Designing a minibinder for a lipoyl-binding domain protein

A glutamate juts from a strand of this target, a lipoyl-binding domain-containing protein from Roseobacteraceae. The starting design, a 64-residue minibinder, meets it with a threonine, an asparagine and an arginine. Every structure and binding change here is a computer's prediction, not an observation.

The target, possibly one domain of the protein: MQTKRSQKAGGFTAMKEHVYITGTGERVRERGGLVEVGLSPEAQVALGDLLHFQSLKVGDRVKEGDRLFVVEGNLTAAEFYSPVDGYIDSVTGDPKISDWLVTLKPREM

The starting binder: SLPPFDYKRLFELITADGRRLRVEAPTANEAARRVAGHRIVRVRVLTRDGEWRDLPAFLWAPLR

Here is the predicted structure of the unmutated complex.
């Protein structure tokens, strides 16, 4: 079931936190007003061991669908895209062990 | 957008009409874009150990 409802009826609001997979291989989690982006399990398998990671920089603006980062694995390399409009809030300092590679601040929640 | 990615791999793209196109590109996505005038049905990458490996469509197909 998709998380889609506010759970506050008449004064009840539930935090929506969910992980989803995009059609281009991103794994996305909305959490604490931020959007965290990593690799889907399928993308991890296809890429193999991580060799190189390159992303936009903290403070860069993005629109939904813009190229967000590139990953080179020992098997292949691919581009990954922003799921939202916003800007880069943080970039992992250790892409080989982090589940989440880039965190975005959505432009308007 | 991201700066150009200097690393390149060799891709083989197979068109619906049976052509085999070889493209050096930094990513599967870029390889597919460079032959966008063709209907691509299969993409393979030459791995570092010299083997051709099929790539799943989400790595190279356009968004739908």
């Amino acid at each position: 079931m998709q998380t889609k409802r506010s759970q506050k009826a008449g004064g009840f609001t539930a935090m929506k936190e969910h992980v989803y997979i995009t059609g281009t291989g991103e794994r996305v989690r909305e959490r604490g007003g931020l959007v965290e982006v990593g690799l889907s399990p399928e993308a991890q398998v296809a890429l193999g061991d991580l060799l190189h990671f390159q992303s936009l920089k903290v403070g860069d603006r993005v629109k939904e669908g813009d190229r967000l980062f590139v990953v080179e694995g020992n098997l292949t390399a691919a581009e990954f895209y922003s799921p939202v409009d916003g800007y880069i809030d943080s970039v992992t300092g250790d892409p080989k062990i982090s589940d989440w590679l880039v965190t975005l601040k959505p432009r308007e929640m | 957008s991201l700066p150009p990615f200097d690393y390149k791999r060799l891709f083989e793209l197979i068109t619906a009409d049976g052509r085999r196109l070889r493209v050096e590109a930094p990513t599967a996505n870029e390889a597919a874009r460079r032959v966008a005038g063709h209907r691509i049905v299969r993409v393979r990458v030459l791995t570092r150990d010299g083997e051709w490996r099929d790539l799943p469509a989400f790595l190279w197909a356009p968004l739908r």

That glutamate is the target's Glu79. Each candidate mutates the incumbent, the best binder so far, and is compared with it.

Q: Binder loop residue Phe5 rests against target His52, Val70 and Glu72. What does F5H do to predicted affinity?

A: Leaves it about the same, so the incumbent stays. Histidine trades those contacts for a hydrogen bond to Glu72, perhaps an even exchange.

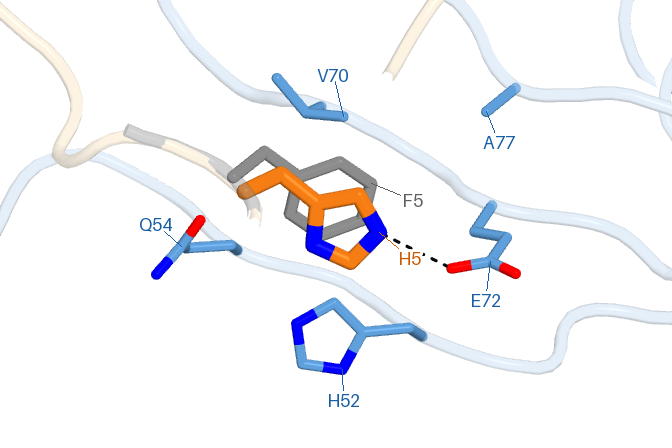
F5H near target His52, Val70 and Glu72, with the old side chain gray, the new one orange and the target blue. Here and below, any dashes link polar atoms that lie close in one sampled model; some don't hold up in repeat predictions, and the text doesn't count them.

Q: Phe5 has those same partners, and binder loop residue Leu63 touches target Thr24. Does F5Y+L63N make the binder stick better?

A: No, predicted binding stays roughly level, and neither mutation is kept. Tyrosine preserves the ring's contacts and hydrogen-bonds to Glu72, while Asn63 finds no lasting partner.

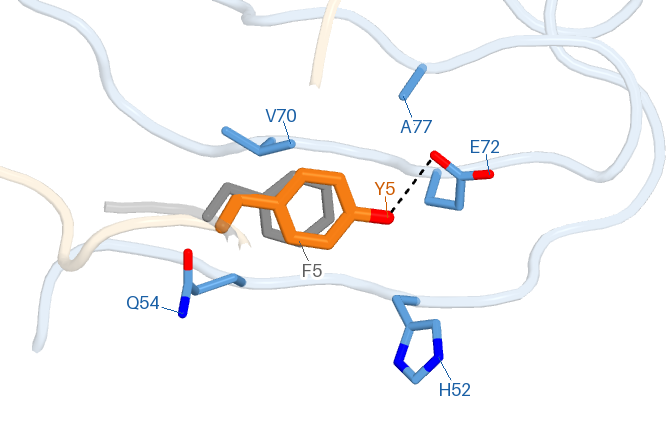
F5Y near target His52, Val70 and Glu72.

Q: In the binder's opening loop, Leu2 contacts target Ser55, Leu56, Leu68 and Phe69, Pro3 contacts Gln54, and Tyr7 contacts Glu72. Would L2G+P3T+Y7Q impair recognition?

A: No, modelled recognition holds steady, and the incumbent stays. Gly2 and Thr3 let go, and Gln7 only grazes Glu72. Binder Pro4 and Phe5 pick up target His52 and Gln54 respectively, which may compensate.

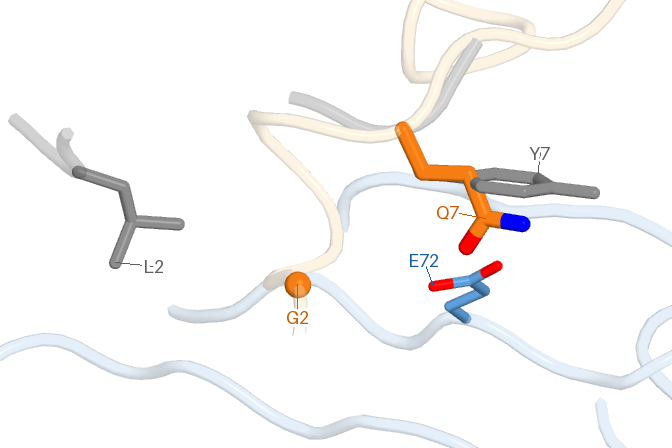
L2G and Y7Q with target Glu72, the old binder overlaid on the new pose.

Q: Ala28, in the binder's first helix, shares a backbone hydrogen bond with target Ala77, and Leu63 touches target Thr24. How does A28S+L63P affect affinity?

A: Predicted affinity rises greatly, making this the incumbent. Ser28 keeps the bond and adds another to Ala77's backbone, Pro63 lies against target Tyr81, and binder Tyr7 reaches target His52. The hydroxyl or a stiffer tail could be responsible; the two are not separated.

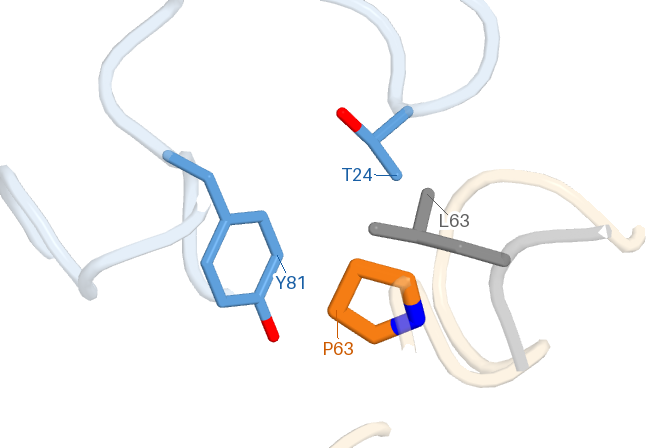
L63P with target Thr24 and Tyr81.

Q: Binder loop residue Pro4 brushes target Gln54, and strand residue Val45 touches target Thr76. Does P4Y+V45M strengthen binding?

A: No, predicted binding is much worse, and both are dropped. Tyr4 hydrogen-bonds to target Arg67 and Glu79, and Met45 still meets Thr76. But binder Ser28 loses its extra bond, and Tyr7 leaves target His52 while bonding to Glu72. The bulkier residues may unsettle the fit.

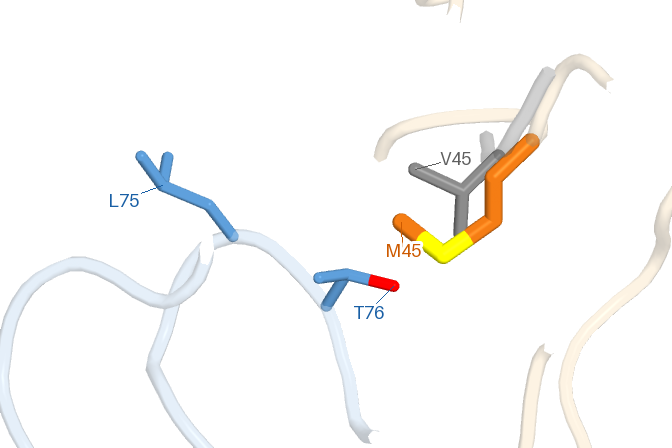
V45M beside target Leu75 and Thr76.

Q: Binder strand residue Arg9 forms a salt bridge with target Glu72 and contacts Gly73 and Thr76. Helix residue Asn29 hydrogen-bonds to target Tyr81 and Glu79's backbone, and loop residue Leu59 touches target Ala78 and Phe80. R9H+N29Q+L59F would impair recognition: true?

A: True, the prediction is far worse, so the incumbent stands. His9 hydrogen-bonds to Glu72 without the salt bridge, and Gln29 misses Tyr81, as does binder Pro63. Phe59 touches more of the target, apparently too little compensation for the lost polar contacts.

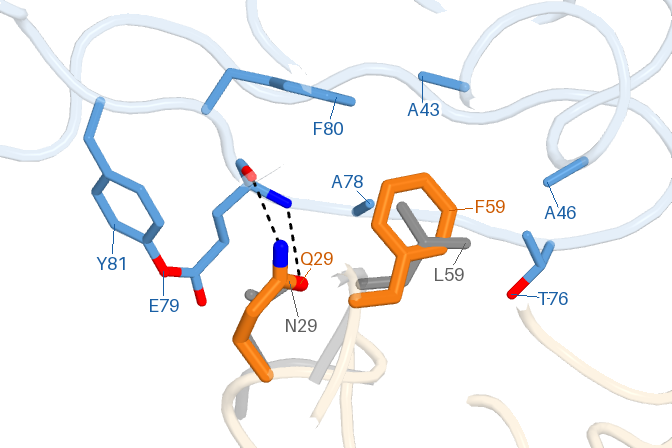
L59F and N29Q near target Ala43, Ala46, Glu79, Phe80 and Tyr81.

Q: Binder Pro4 skims target Gln54, Arg9 pairs with target Glu72, and loop residue Asp17 has no regular target partner. What does P4L+R9W+D17E do to affinity?

A: Raises it in the model, and all three carry forward. Leu4 settles against target Arg67, Val70 and Glu79, while Trp9 covers Glu72, Leu75, Thr76 and Ala77. Glu17 makes no lasting contact. Binder Leu2 gains a backbone hydrogen bond to Arg67, though Pro3 and Tyr7 lose contacts. Broader nonpolar burial plausibly outweighs the lost salt bridge, but no single mutation can claim the gain.

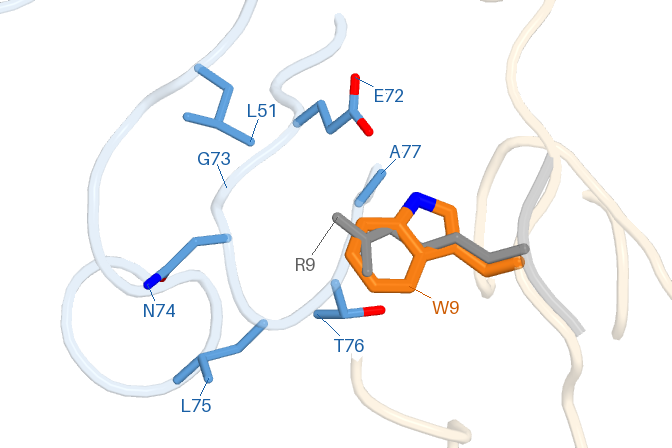
R9W near target Glu72, Leu75, Thr76 and Ala77.

Q: Binder loop residue Lys8 has no consistent contact with the target. Does K8P help the binder stick?

A: No, computed binding weakens, and lysine stays. Proline makes no contact either, so contacts don't explain this. It may constrain the backbone awkwardly beside binder Trp9.

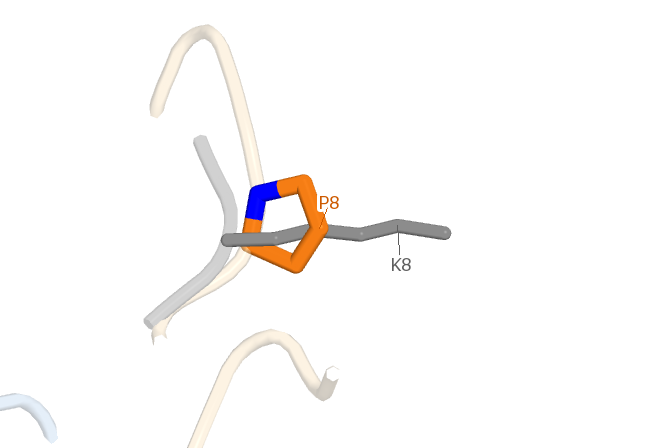
K8P, with no target residue near enough to draw.

Q: Binder Leu2 now lies along target Gln54, Ser55, Leu56, Phe69 and Val70, while Tyr7 grazes target Glu72. Would L2M+Y7R harm recognition?

A: No, predicted recognition is about unchanged, and the incumbent remains. Methionine, also nonpolar, covers much the same patch and keeps the backbone bond to target Arg67. Arg7 forms a salt bridge with Glu72, with no evident net gain.

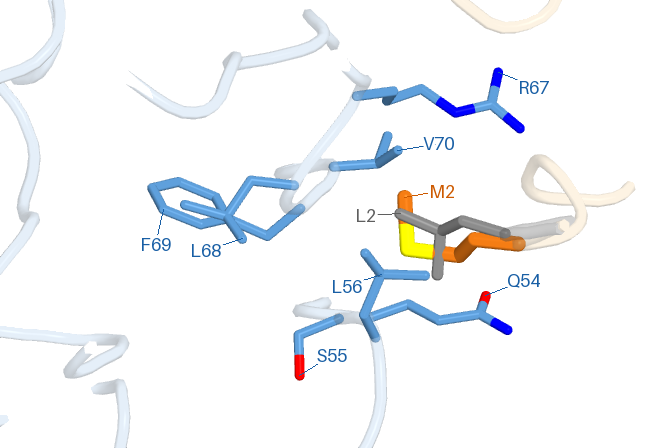
L2M near target Gln54, Ser55, Arg67, Phe69 and Val70.

Q: Binder Phe5 now spans target His52, Phe53, Gln54, Val70, Val71 and Glu72. How does F5L change affinity?

A: Reduces it, by prediction, so phenylalanine stays. Leucine misses Phe53 and Val71, and binder Leu4 loses target Arg67, Val70 and Glu79. A flat ring may brace the whole loop, consistent with histidine and tyrosine being tolerated earlier.

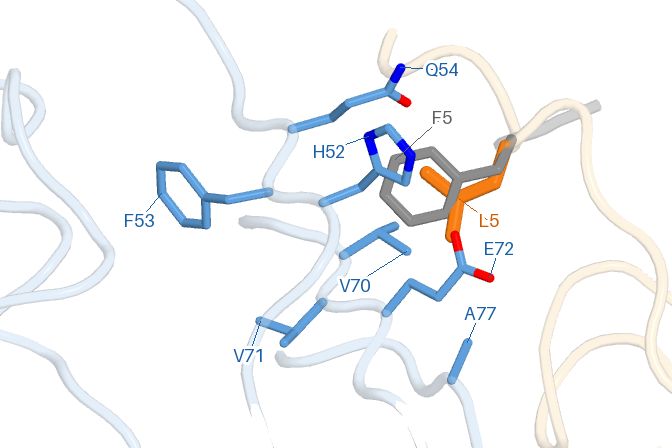
F5L near target His52, Phe53, Val70 and Val71.

Q: With binder Phe5 on that same patch, does F5V improve binding?

A: No, modelled binding worsens, and the mutation is dropped. Valine reaches only target His52. Binder Leu2 and Leu4 both lose their links to target Arg67, again suggesting that the ring supports its neighbours.

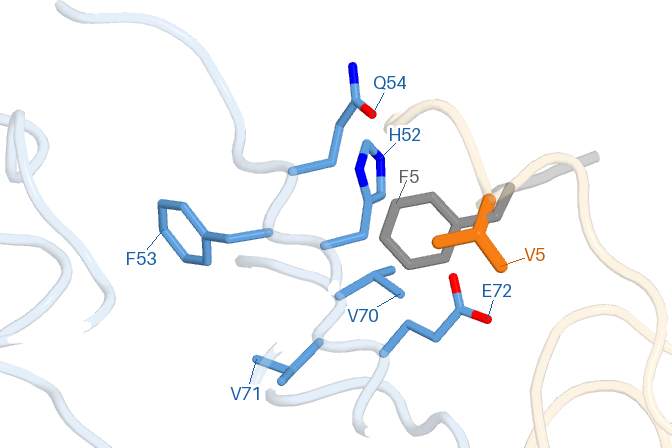
F5V near target His52, Gln54, Val70 and Glu72.

Q: Binder Leu2 covers the patch around target Phe69, and helix residue Glu30 sits near the like-charged target Glu79. L2Q+E30M would impair recognition: true?

A: True, and severely in the prediction, so neither is kept. Gln2 merely brushes target Gln54 and Lys57, Met30 hardly meets Glu79, and binder Leu4 slips off target Arg67 and Glu79. A loosened loop could mask any benefit of removing the repulsion.

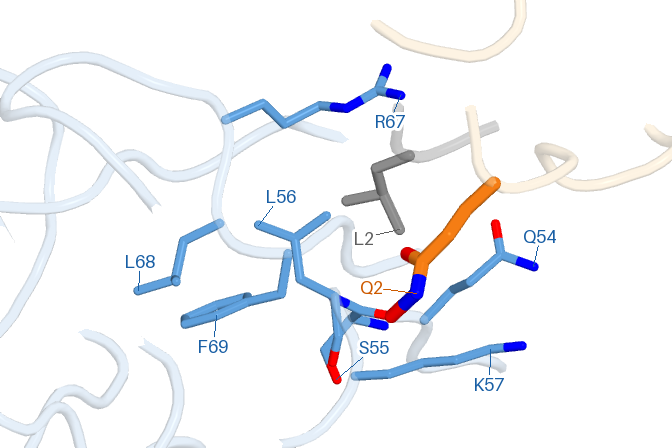
L2Q near target Gln54, Leu56, Lys57 and Phe69.

Q: Binder Asn29 hydrogen-bonds to target Tyr81 and the backbone of Glu79. What does N29T do to affinity?

A: Lowers it sharply in the model, and asparagine stays. Threonine touches Glu79 but makes neither bond, and binder Leu4 loses target Val70 and Glu79. Asparagine's amide seems to have the reach for both partners, which the longer glutamine also failed to match.

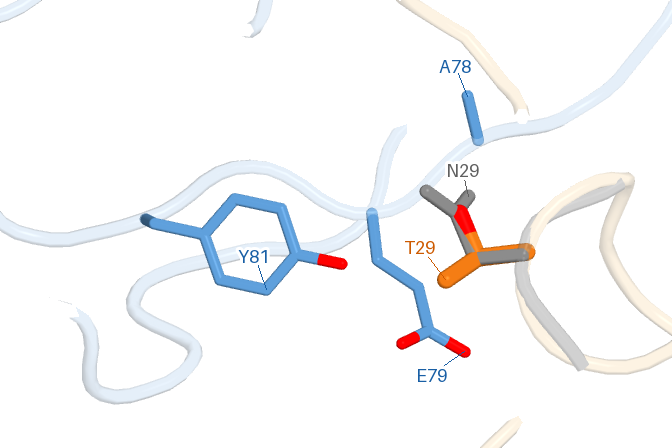
N29T beside target Ala78, Glu79 and Tyr81.

Q: Binder Trp9 covers target Glu72 and Leu75 through Ala77, Asn29 holds target Glu79 and Tyr81, and strand residue Arg53 touches target Leu75. Does W9T+N29Y+R53V tighten binding?

A: No, predicted binding is far worse, and the incumbent survives. The model cannot place this binder reliably, so there are no contacts to read and the blame cannot be divided.

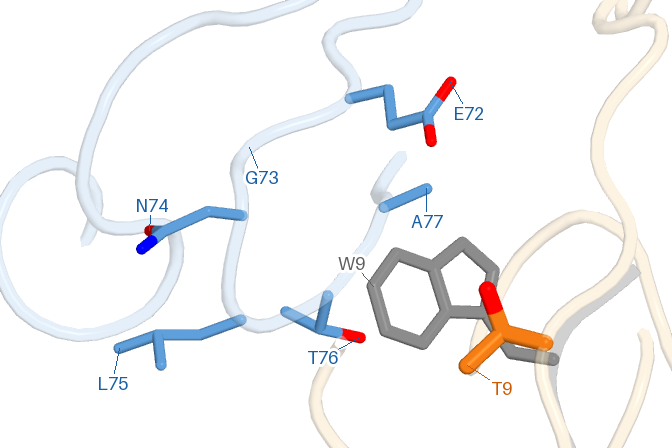
W9T with target Glu72, Leu75, Thr76 and Ala77.

Q: Binder Leu2 lies against target Leu56, Phe69 and Val70, its backbone bonded to Arg67. Would L2K hurt recognition?

A: Yes, predicted recognition suffers, so leucine stays. Lysine only skims Arg67. Its charge probably suits neither that arginine nor the nonpolar patch. Glycine passed in an earlier combination, so this position may matter more once Leu4 is present.

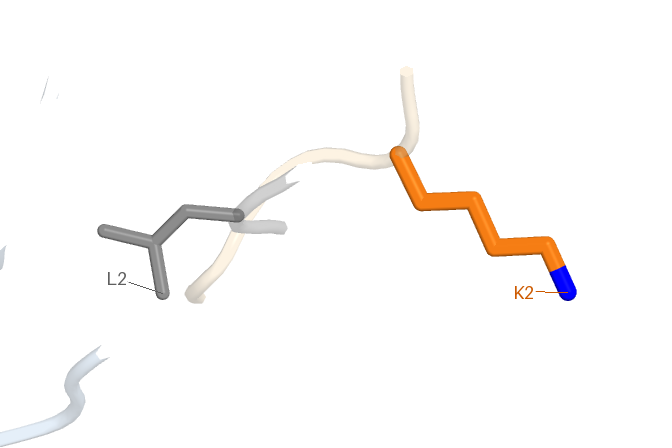
L2K, with the old binder overlaid on the new pose and no target residue near enough to draw.

Q: Binder loop residue Phe58 contacts target Thr24, Gly25, Glu42 and Ala43. What does F58A do to affinity?

A: Raises it greatly in the prediction, giving a new incumbent. Alanine keeps only Thr24, but binder Pro56, Leu59 and Pro63 gain target Glu42, Ala43 and Gly65 respectively, with Leu59 leaving target Phe80. The ring may have been propping the loop away from the target's helix.

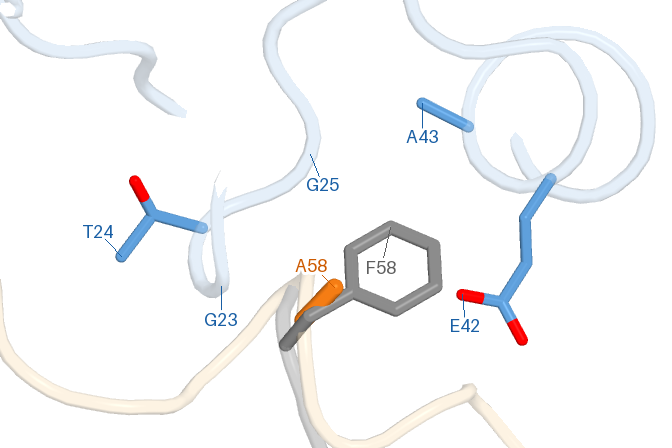
F58A near target Thr24, Gly25, Glu42 and Ala43.

Q: Binder strand residue Phe11 grazes target Thr76, and Asn29 bonds to target Glu79 and Tyr81. Does F11L+N29Q make the binder stick better?

A: No, computed binding is much worse, and both are dropped. No trustworthy pose emerges. Losing Asn29 fits the earlier pattern, though Phe11 could also support the binder's fold.

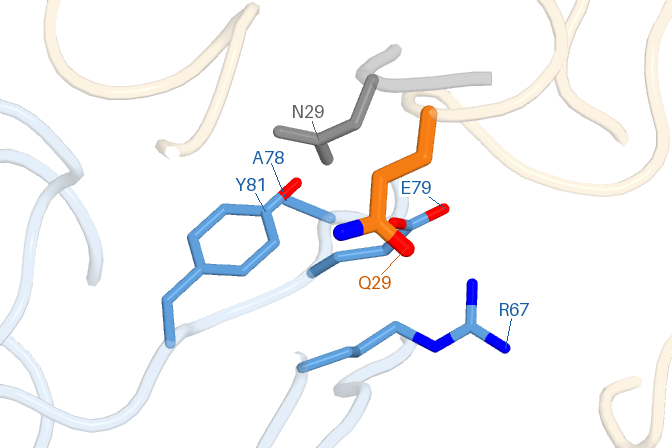
N29Q near target Glu79 and Tyr81, with the candidate overlaid on the earlier design's pose.

Q: Binder Trp9 spreads over target Glu72, Leu75, Thr76 and Ala77, and Arg53 touches Leu75. W9T+R53F would impair recognition: true?

A: True, predicted recognition falls steeply, and the incumbent stays. Thr9 loses touch with the target, and binder Phe5 loses target Phe53. Phe53 of the binder keeps Leu75 and adds target Ala46. The missing tryptophan is the likelier cause, though it is not isolated.

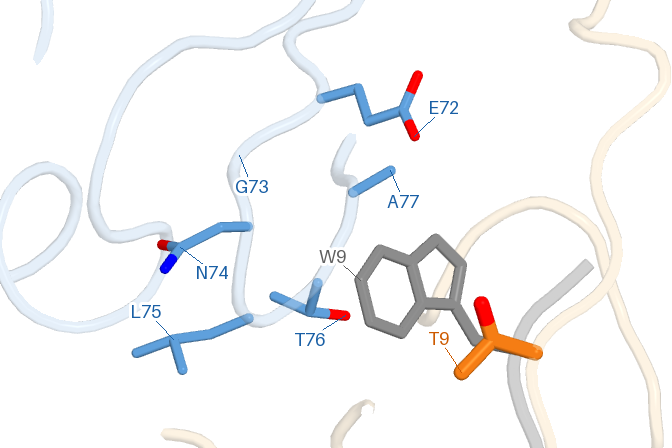
W9T near target Glu72, Leu75, Thr76 and Ala77.

The best design carries P4L+R9W+D17E+A28S+F58A+L63P. It is predicted to bind far better than the start, with a confidently modelled interface.

Its sequence: SLPLFDYKWLFELITAEGRRLRVEAPTSNEAARRVAGHRIVRVRVLTRDGEWRDLPAALWAPPR

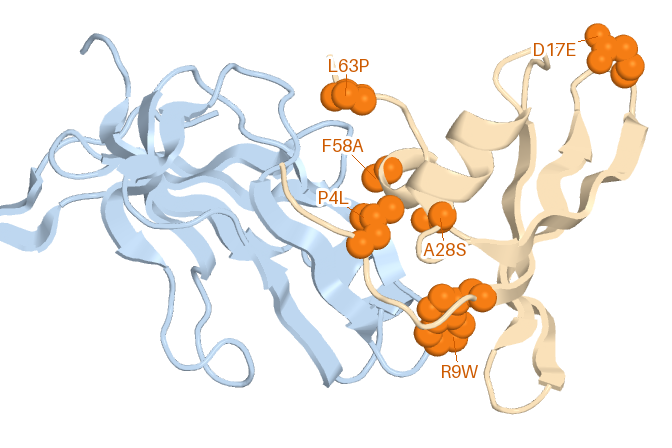
The final complex, with the target pale blue, the binder pale orange and side chains that differ from the start as orange spheres.

So what does this target want? Along its strand from Ala77 to Tyr81, the predictions favor precise hydrogen bonding, above all from binder Asn29, supported by Thr27 and the backbone of Ser28. Binder Arg33 and Arg48 retain salt bridges to target Glu79 and Glu72, though neither was varied.

Around target Val70, the predictions favor an aromatic ring at binder position 5 and nonpolar side chains at 2 and 4. A large residue such as tryptophan suits position 9, over target Leu75 and Thr76. Near the target's helix they favor a small alanine at binder position 58, and the best design keeps Pro63 against target Tyr81.

The predictions argue against replacing Asn29, shrinking position 9, losing the ring at 5, or placing lysine at 2, proline at 8 or a bulky ring at 58.